This site on an endonuclease domain-containing protein from Micrococcaceae poses a mixed chemical problem. Exposed tryptophan, leucine and isoleucine side chains lie among acidic and basic ones, so a binder has to cover a nonpolar patch while accommodating charges of both signs. Every structure and effect described here is computed, and none comes from measurement.

Target sequence: MTARAAVELLRPGVDSPPESRLRLLIHNAGLPEPEVNQWIAGPDGRAISRPDLQYRRLRIALEYEGEHHLLDPAQWHRDIERDDRLRQVGWVVLRFTKKHLRQENAPATVEKIRRTLLDRGWRPGQSV

Starting nanobody, numbered sequentially along the chain like the target: EVQLVESGGGLVQAGGSLRLSCVASGISVDVNLLAWYRQPPGNERDWVATIYDDRIKYADSVKGRFTVSRDNAKNTLYLQMNSLEPEDTATYYCWDRSSNIWGQGTLVTVSS

A model of the two together, with the target as the first chain:
């Protein structure tokens, strides 16, 4: 069974990993399919980040923030610096927590992603 | 678009109190992980406090003196600062984890 097929058999919020739930949320909302776990490099060719999901052409990175280190300010320092480097090369970075993926908050999360896609030049019916 | 606007800073004597506000748009203070940071003159930004869902954490240096709260109807985050000390002098920022967006900051000066 492929990883894709396993994800499609899972029910939202029951057995799926949180980052897979973000990808499923995007899919079910009819938004373009993002690339998964791909490295982003700076102009010097050095790796900057490997976000969970990305839209490379539009320079949008999406990250899921796991609960293990969610309230750890020391970890935030590293993330802030990495995100700032991405922004310096034209990327927008969005981070989502478990609460953003809850059923009551999912429509707002989808709308945030859709708005970001539109702001970066995507239009409905276009591939990315 | 995410925008965070701090206010309420000013000059206060040691031992005094101040309440800072951070009015948010483009995010929900009820949903998002938000934090207060401060930057003392000539120094790096330091973490002060965090609120996420029903959890609030404070830096040891402010624990017991500062209180975070929010008003969901106004989409506003608050920092109540009591028993202020000269070492609390800084520009105070609110920060949204999801977007990594900072407010413009509000200056707090605590005189001896």
């Amino acid at each position: 069974m492929t990883a894709r097929a396993a994800v499609e058999l899972l029910r939202p919020g029951v057995d799926s990993p949180p980052e897979s739930r973000l990808r499923l949320l995007i899919h079910n909302a009819g938004l373009p399919e993002p690339e998964v776990n791909q490295w982003i490099a700076g102009p010097d060719g050095r790796a900057i980040s490997r976000p969970d999901l990305q839209y490379r052409r539009l320079r949008i990175a999406l990250e899921y923030e796991g609960e293990h280190h969610l309230l750890d300010p020391a970890q935030w320092h590293r993330d802030i610096e990495r995100d700032d480097r991405l922004r310096q090369v034209g990327w927008v970075v969005l981070r989502f927590t478990k609460k953003h993926l809850r059923q009551e908050n999912a429509p707002a999360t989808v709308e945030k992603i859709r708005r970001t896609l539109l702001d970066r030049g995507w239009r409905p019916g276009q591939s990315v | 678009e995410v925008q965070l606007v701090e206010s309420g800073g000013g000059l206060v004597q040691a031992g005094g109190s101040l309440r800072l506000s951070c009015v948010a748009s483009g995010i929900s203070v009820d949903v998002n992980l938000l934090a207060w940071y401060r930057q003392p003159p000539g120094n790096e930004r330091d973490w002060v406090a965090t609120i996420y869902d029903d959890r609030i954490k404070y830096a040891d240096s402010v624990k017991g003196r500062f209180t975070v709260s929010r008003d969901n109807a106004k989409n506003t985050l608050y920092l109540q600062m009591n028993s202020l000390e000269p070492e609390d002098t800084a520009t105070y920022y609110c920060w949204d984890r999801s977007s990594n967006i900072w407010g413009q900051g509000t200056l707090v000066t605590v005189s001896s």

In the starting model, binder L33, W47, T50 and W95 gather around target W76. CDR1 and CDR2 meet target L70 and K99, while CDR3 reaches target E65 and D79 and pairs with the backbone of the target strand at R95.

## Step 1: CDR1 and CDR3

With L33F+R97K+S98Y, predicted binding is much weaker than at the start. Originally, binder L33 rests against target L70 and W76, binder R97 forms salt bridges with target E65 and D79, and binder S98 hydrogen-bonds to the target strand. The variant cannot be placed reliably, so the responsible substitution is unknown.

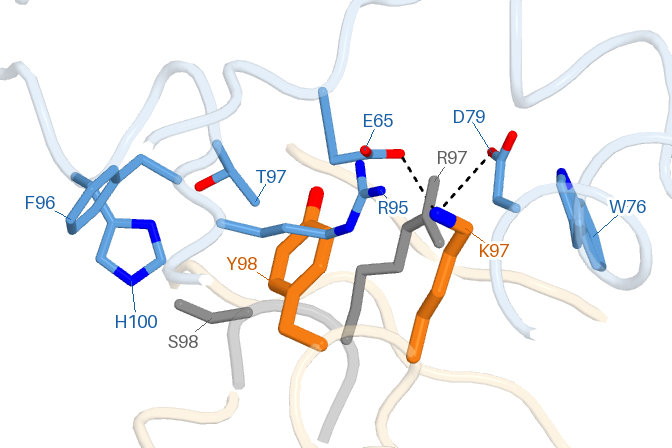
R97K and S98Y near target E65, D79 and R95, with old side chains in gray, new ones in orange and target residues in blue. In every panel, a dashed line is a polar contact in that particular model; the text follows the consensus of the predictions, so the two can differ.

## Step 2: Polar exchanges

D30E+S98N+N100S is predicted to boost binding greatly, and this becomes the best design so far. In CDR3, binder S100 trades the asparagine's hydrogen bond to target D84 for bonds to D83 and R87. Binder N98 keeps the strand pairing and adds contact with target H100, while binder E30 retains a backbone bond to target K99. The contacts suggest a better CDR3 fit, although no substitution is isolated.

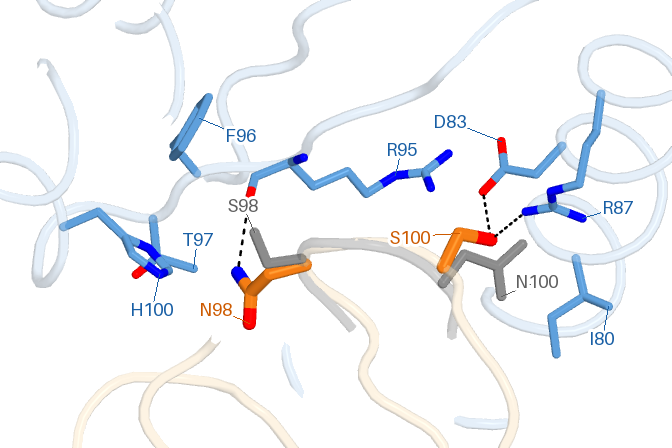
S98N and N100S near target D83, R87, R95 and H100.

## Step 3: Positions 33, 97 and 100

L33I+R97K+S100N is predicted to bind much worse than the step 2 design. Binder K97 preserves the salt bridges to target E65 and D79, and binder I33 still meets target L70 and W76. Restoring binder N100 removes the hydrogen bonds to target D83 and R87. That loss may contribute, and keeping the charge at binder position 97 does not protect this combination.

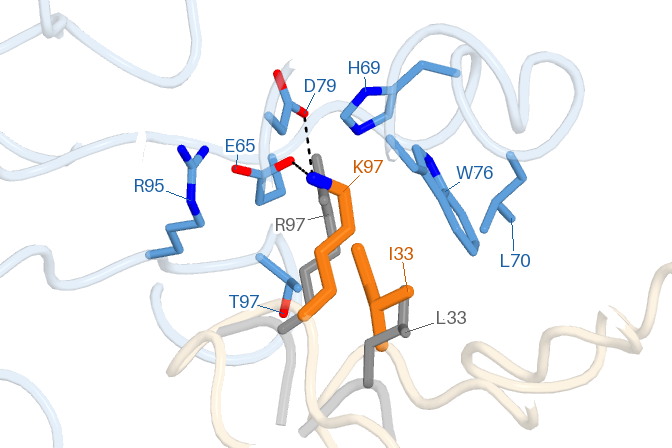
R97K and L33I near target E65, L70, W76 and D79.

## Step 4: CDR2 and CDR3

T50K+S100T leaves predicted binding about the same and is not kept. The longer binder K50 reaches target L71 and P73 as well as W76. Binder T100 leaves target D83 and R87 to bond with the backbone of V93, and binder K57 loses its bond to target L71. Gains and losses may cancel.

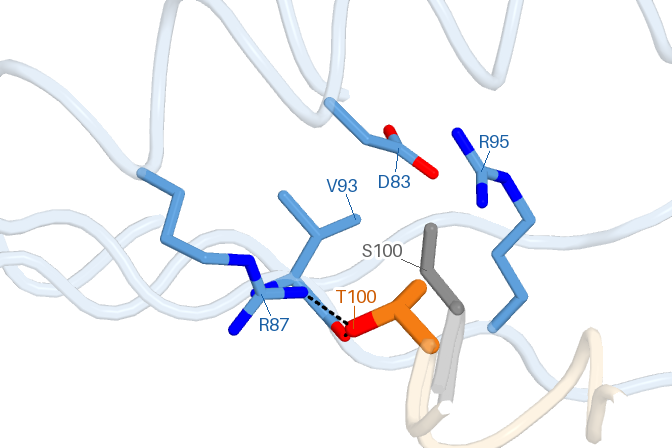
S100T near target D83, R87 and V93.

## Step 5: Glycine and glutamine in CDR3

For R97G+S100Q, the predicted effect is strongly negative. Glycine removes the side chain that pairs with target E65 and D79, and glutamine needs more room than serine beside target D83 and R87. Either could matter, but the model yields no dependable arrangement to inspect.

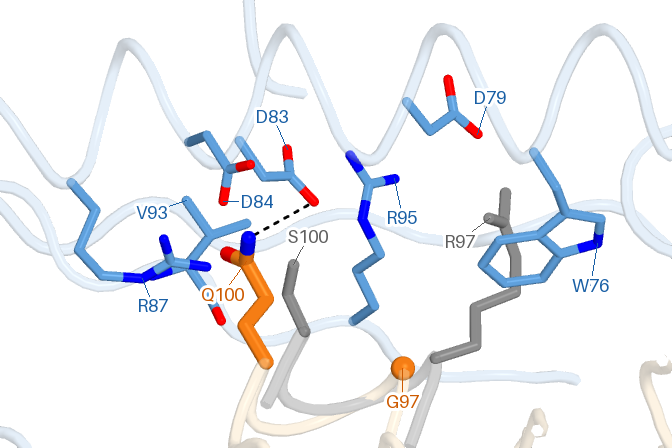
S100Q and R97G near target W76, D79, D83 and R87.

## Step 6: Positions 32 and 52

N32T+Y52L is predicted to diminish binding sharply. In CDR1, binder T32 loses the hydrogen bond to target H100, and its neighbor V31 comes away from target H100 and N105. In CDR2, leucine keeps the tyrosine's contact with target L70 but neither covers T97 and K99 nor bonds to T97. The ring and hydroxyl probably suit this partly polar surface, though the two substitutions cannot be separated.

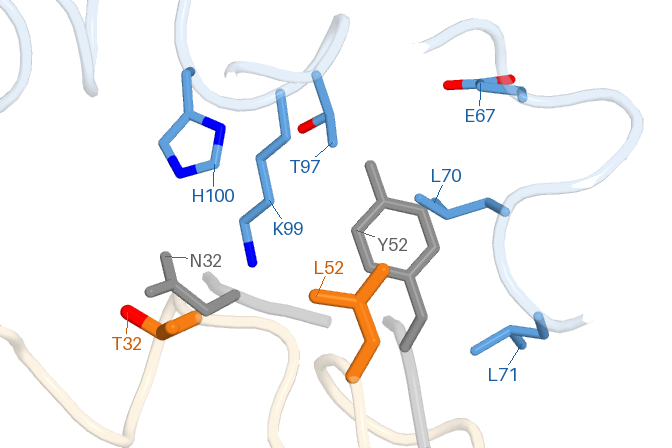
Y52L and N32T near target L70, T97, K99 and H100.

## Step 7: Serine and glutamate

G26S+R97E is computed to be highly unfavorable, and the complex has no trustworthy geometry. Binder G26, in CDR1, only grazes target K112 beforehand. The likelier cause is the charge reversal in CDR3, which would put a carboxylate beside target E65 and D79.

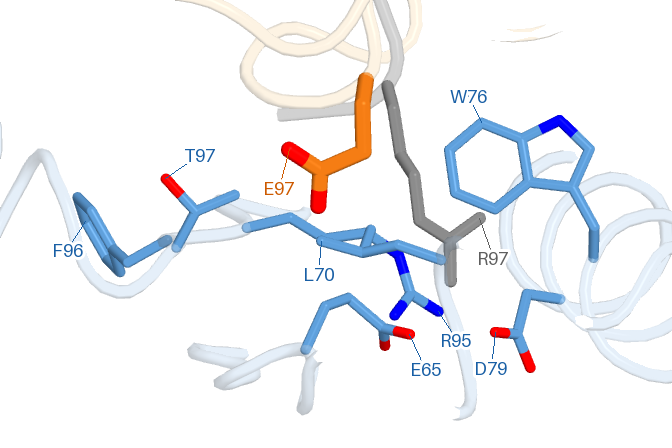
R97E near target E65, W76, D79 and R95.

## Step 8: Isoleucine and glycine

L33I+R97G is predicted to bind worse. Binder I33 stays on target L70 and W76, exchanging L71 for T97. Binder G97 gives up the salt bridges and the contact with target W76, though its backbone bonds to target R95. The drop is smaller than in step 3, which shares L33I, perhaps because binder S100 is retained here.

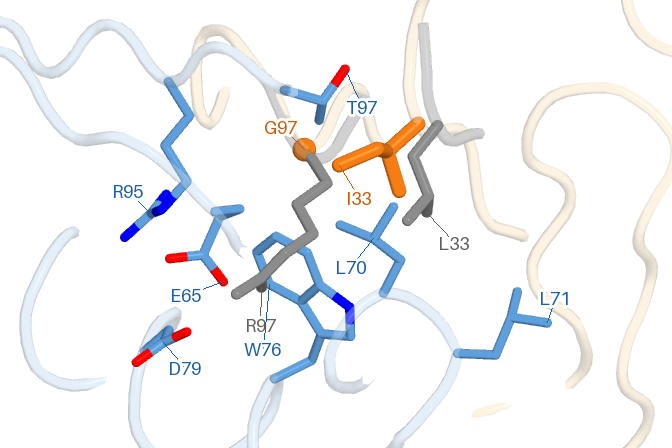
R97G and L33I near target E65, L70, W76, D79 and R95.

## Step 9: All three loops

After V31P+R55K+S99I, predicted binding is essentially unchanged, and the step 2 design stays. Binder P31 remains against target K99 and H100, and binder I99 gains nonpolar contact with target L94. Binder K55 lacks the arginine's salt bridge to target E67, and binder N32 loses its bond to target H100. These interactions appear dispensable or compensated.

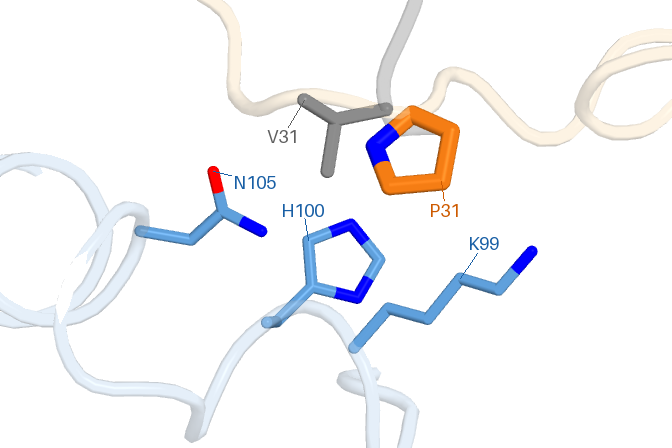
V31P near target K99, H100 and N105.

## Step 10: Positions 33 and 53

The predicted effect of L33V+D53N is neutral, and the pair is set aside. The smaller binder V33 loses target L71 but holds L70 and W76. In CDR2, binder N53 replaces a salt bridge to target K99 with a hydrogen bond, suggesting that an uncharged polar partner can serve there.

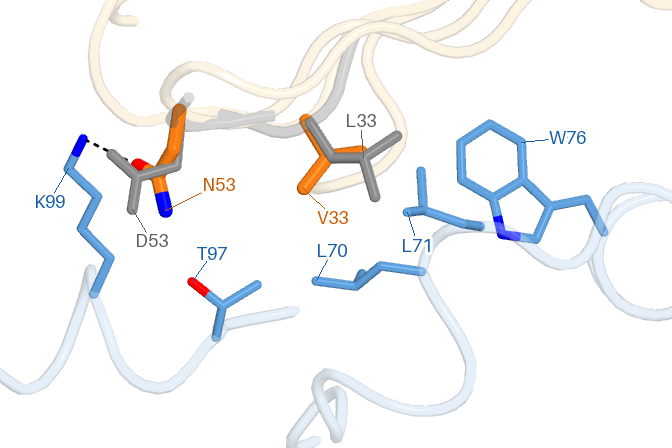
L33V and D53N near target L70, L71, W76 and K99.

## Step 11: Threonine and asparagine

L33T+R97N makes predicted binding weaker. Binder T33 touches target L70 and W76, as the similarly shaped valine does. Binder N97 lies against target R95 without engaging E65 or D79, so the missing long, basic side chain is a plausible cause.

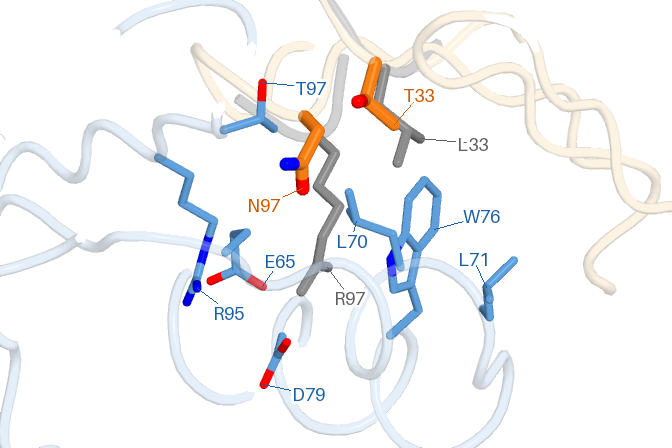
R97N and L33T near target E65, L70, W76, D79 and R95.

## Step 12: Positions 33 and 50

L33D+T50Y is computed to be favorable and gives the new best design so far. Binder D33 leaves target L70 and L71 but stays against W76 and forms a salt bridge with K99. Binder Y50 spans target P73 and W76, where threonine meets only W76. Binder framework residue Y37 also gains contacts with target H77 and I80. Broader coverage of the helical patch, the new charge pair or both may explain the gain.

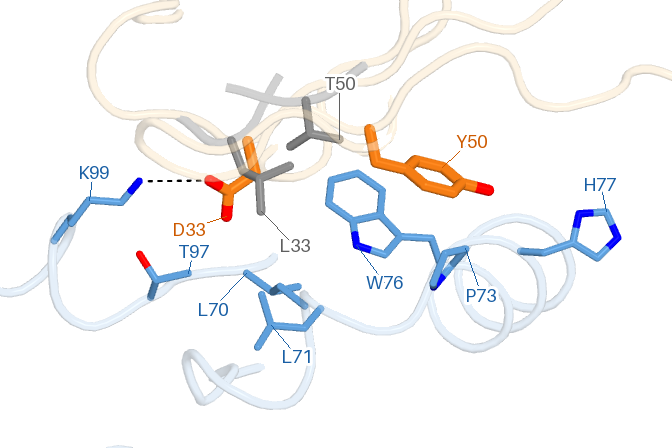
L33D and T50Y near target L70, P73, W76 and K99.

## Step 13: Lysine and threonine

Relative to the step 12 design, G26K+R97T is predicted to bind far worse. No reliable placement emerges. Binder position 26 is peripheral, although lysine there could repel target K112. A likelier explanation is that short, neutral threonine cannot replace the arginine's pairing with target E65 and D79.

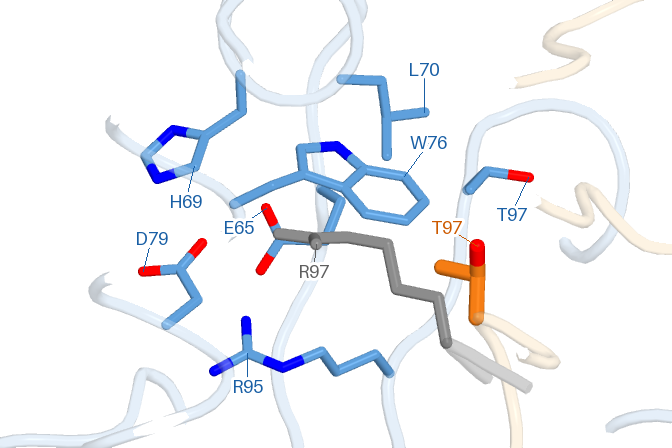
R97T near target E65, L70, W76 and D79.

## Step 14: Positions 31, 34 and 97

V31S+L34F+R97L has a negative predicted effect. Binder L97 keeps nonpolar contact with target L70 and W76 but cannot form salt bridges, which suggests that bulk alone is insufficient. In CDR1, binder S31 loses a backbone bond to target K99, and binder F34, like the leucine before it, hardly reaches target W76.

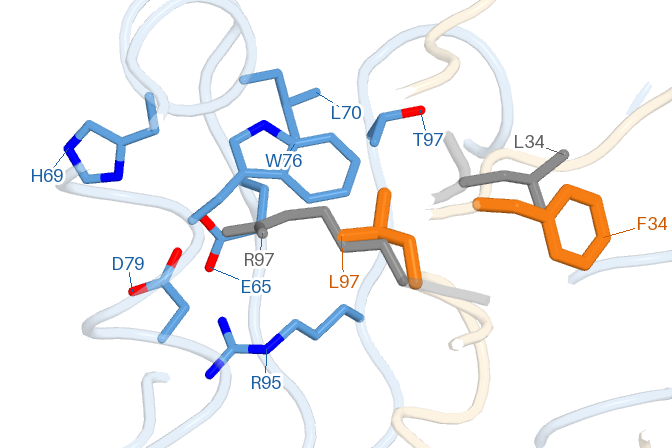
R97L and L34F near target E65, L70, W76 and D79.

## Step 15: Positions 33 and 99

With D33V+S99N, predicted binding is stronger, and both substitutions enter the best design so far. Binder V33 gives up the salt bridge to target K99 and recovers L70, while binder Y50 and Y52 gain hydrogen bonds to the target's L70 backbone and T97, respectively. Binder N99 bonds to target K112, which serine only brushes. Valine may suit the nonpolar patch better than aspartate, but its contribution cannot be separated from the asparagine's.

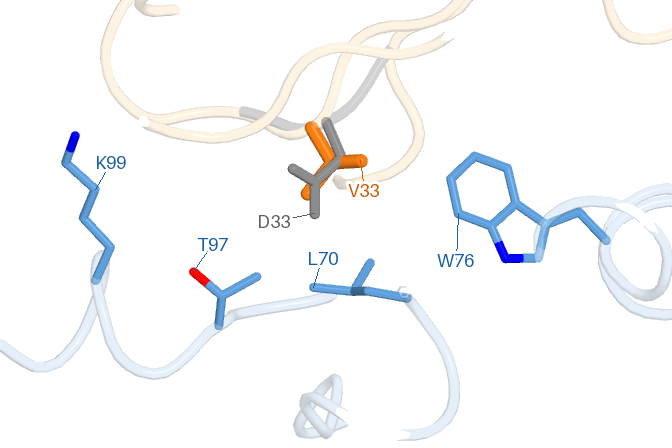
D33V near target L70, W76, T97 and K99.

## Step 16: Positions 95 and 97

W95F+R97Q is predicted to diminish binding greatly compared with the step 15 design. In CDR3, binder F95 still meets target W76 and I80, with a smaller ring. Binder Q97 retains only target W76, losing the salt bridges and a hydrogen bond to H69. The contacts point toward the arginine's removal, without ruling out a cost from the ring change.

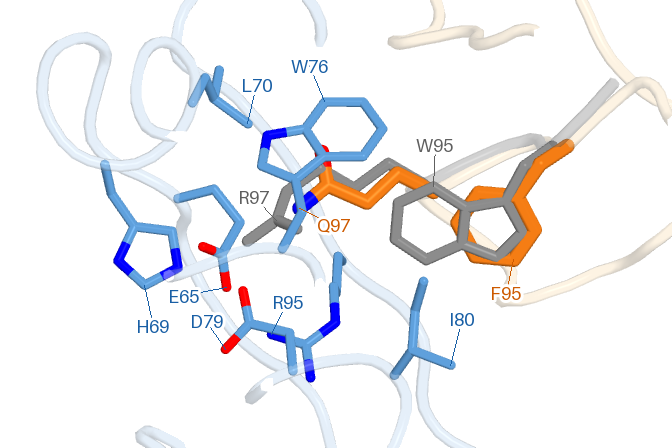
R97Q and W95F near target E65, H69, W76, D79 and I80.

## Step 17: Serine and tyrosine in CDR3

R97S+S100Y is computed to be very unfavorable. Binder S97 loses the salt bridges and scarcely reaches the target. The bulky binder Y100 lies against target R87 and bonds to D84, replacing the serine's bonds to D83 and R87. Both disruptions probably contribute.

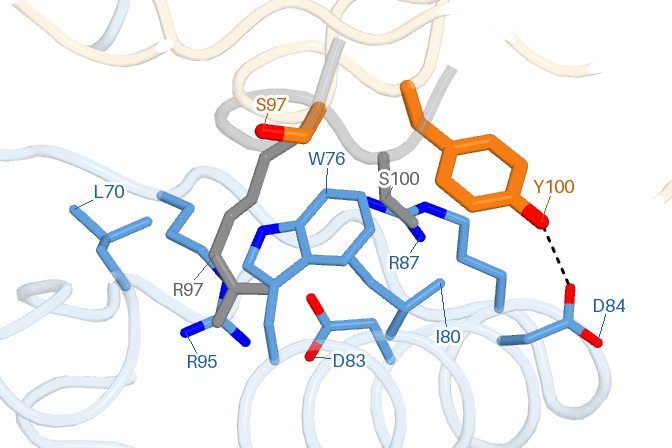
R97S and S100Y near target W76, D83, D84 and R87.

## Step 18: Positions 32 and 55

N32D+R55A makes little difference to predicted binding and is not adopted. Binder D32 preserves the hydrogen bond to target H100. Binder A55 loses the salt bridge to target E67, which, as steps 9 and 10 also suggest, seems to contribute little.

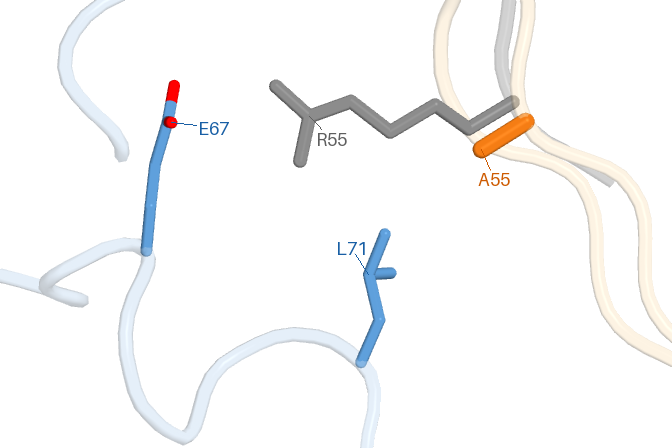
R55A near target E67 and L71.

## The final design

The best design overall comes from step 15. It carries D30E+L33V+T50Y+S98N+S99N+N100S, has a confidently modelled interface, and is predicted to bind much better than the starting nanobody.

Final sequence: EVQLVESGGGLVQAGGSLRLSCVASGISVEVNVLAWYRQPPGNERDWVAYIYDDRIKYADSVKGRFTVSRDNAKNTLYLQMNSLEPEDTATYYCWDRNNSIWGQGTLVTVSS

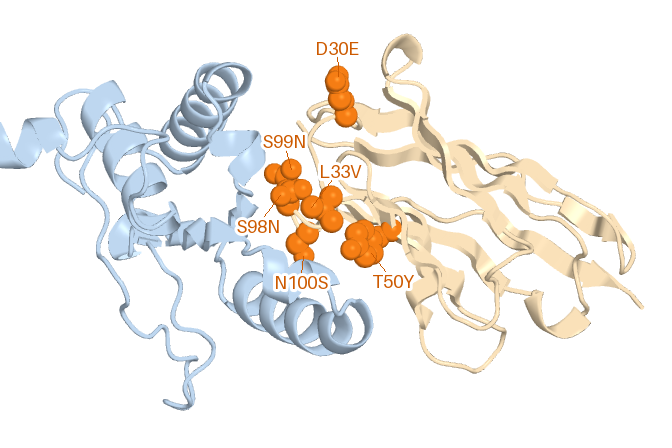
The final complex, with the target in pale blue, the binder in pale orange and side chains that differ from the start as orange spheres.

## What the predictions favor

The most consistent preference is for arginine at binder position 97, where it lies along target W76 and pairs with E65 and D79. Every variant that replaces it, even with lysine, is predicted to bind worse, although each also carries other substitutions.

Over the target's nonpolar patch of L70, P73, W76 and I80, the predictions favor aromatic residues such as binder Y50 and W95 alongside a compact residue such as V33. Binder Y52 and a hydrogen-bonding residue at position 32 engage target T97 and H100. Along CDR3, small polar side chains are favored, with binder N98 pairing through its backbone with target R95, binder N99 reaching target K112, and binder S100 bonding to target D83 and R87.

The charges at binder positions 53 and 55 appear optional. The predictions argue against replacing binder R97, giving up N32 and Y52 together, or placing a side chain larger than threonine at position 100, though that last caution rests entirely on combined substitutions.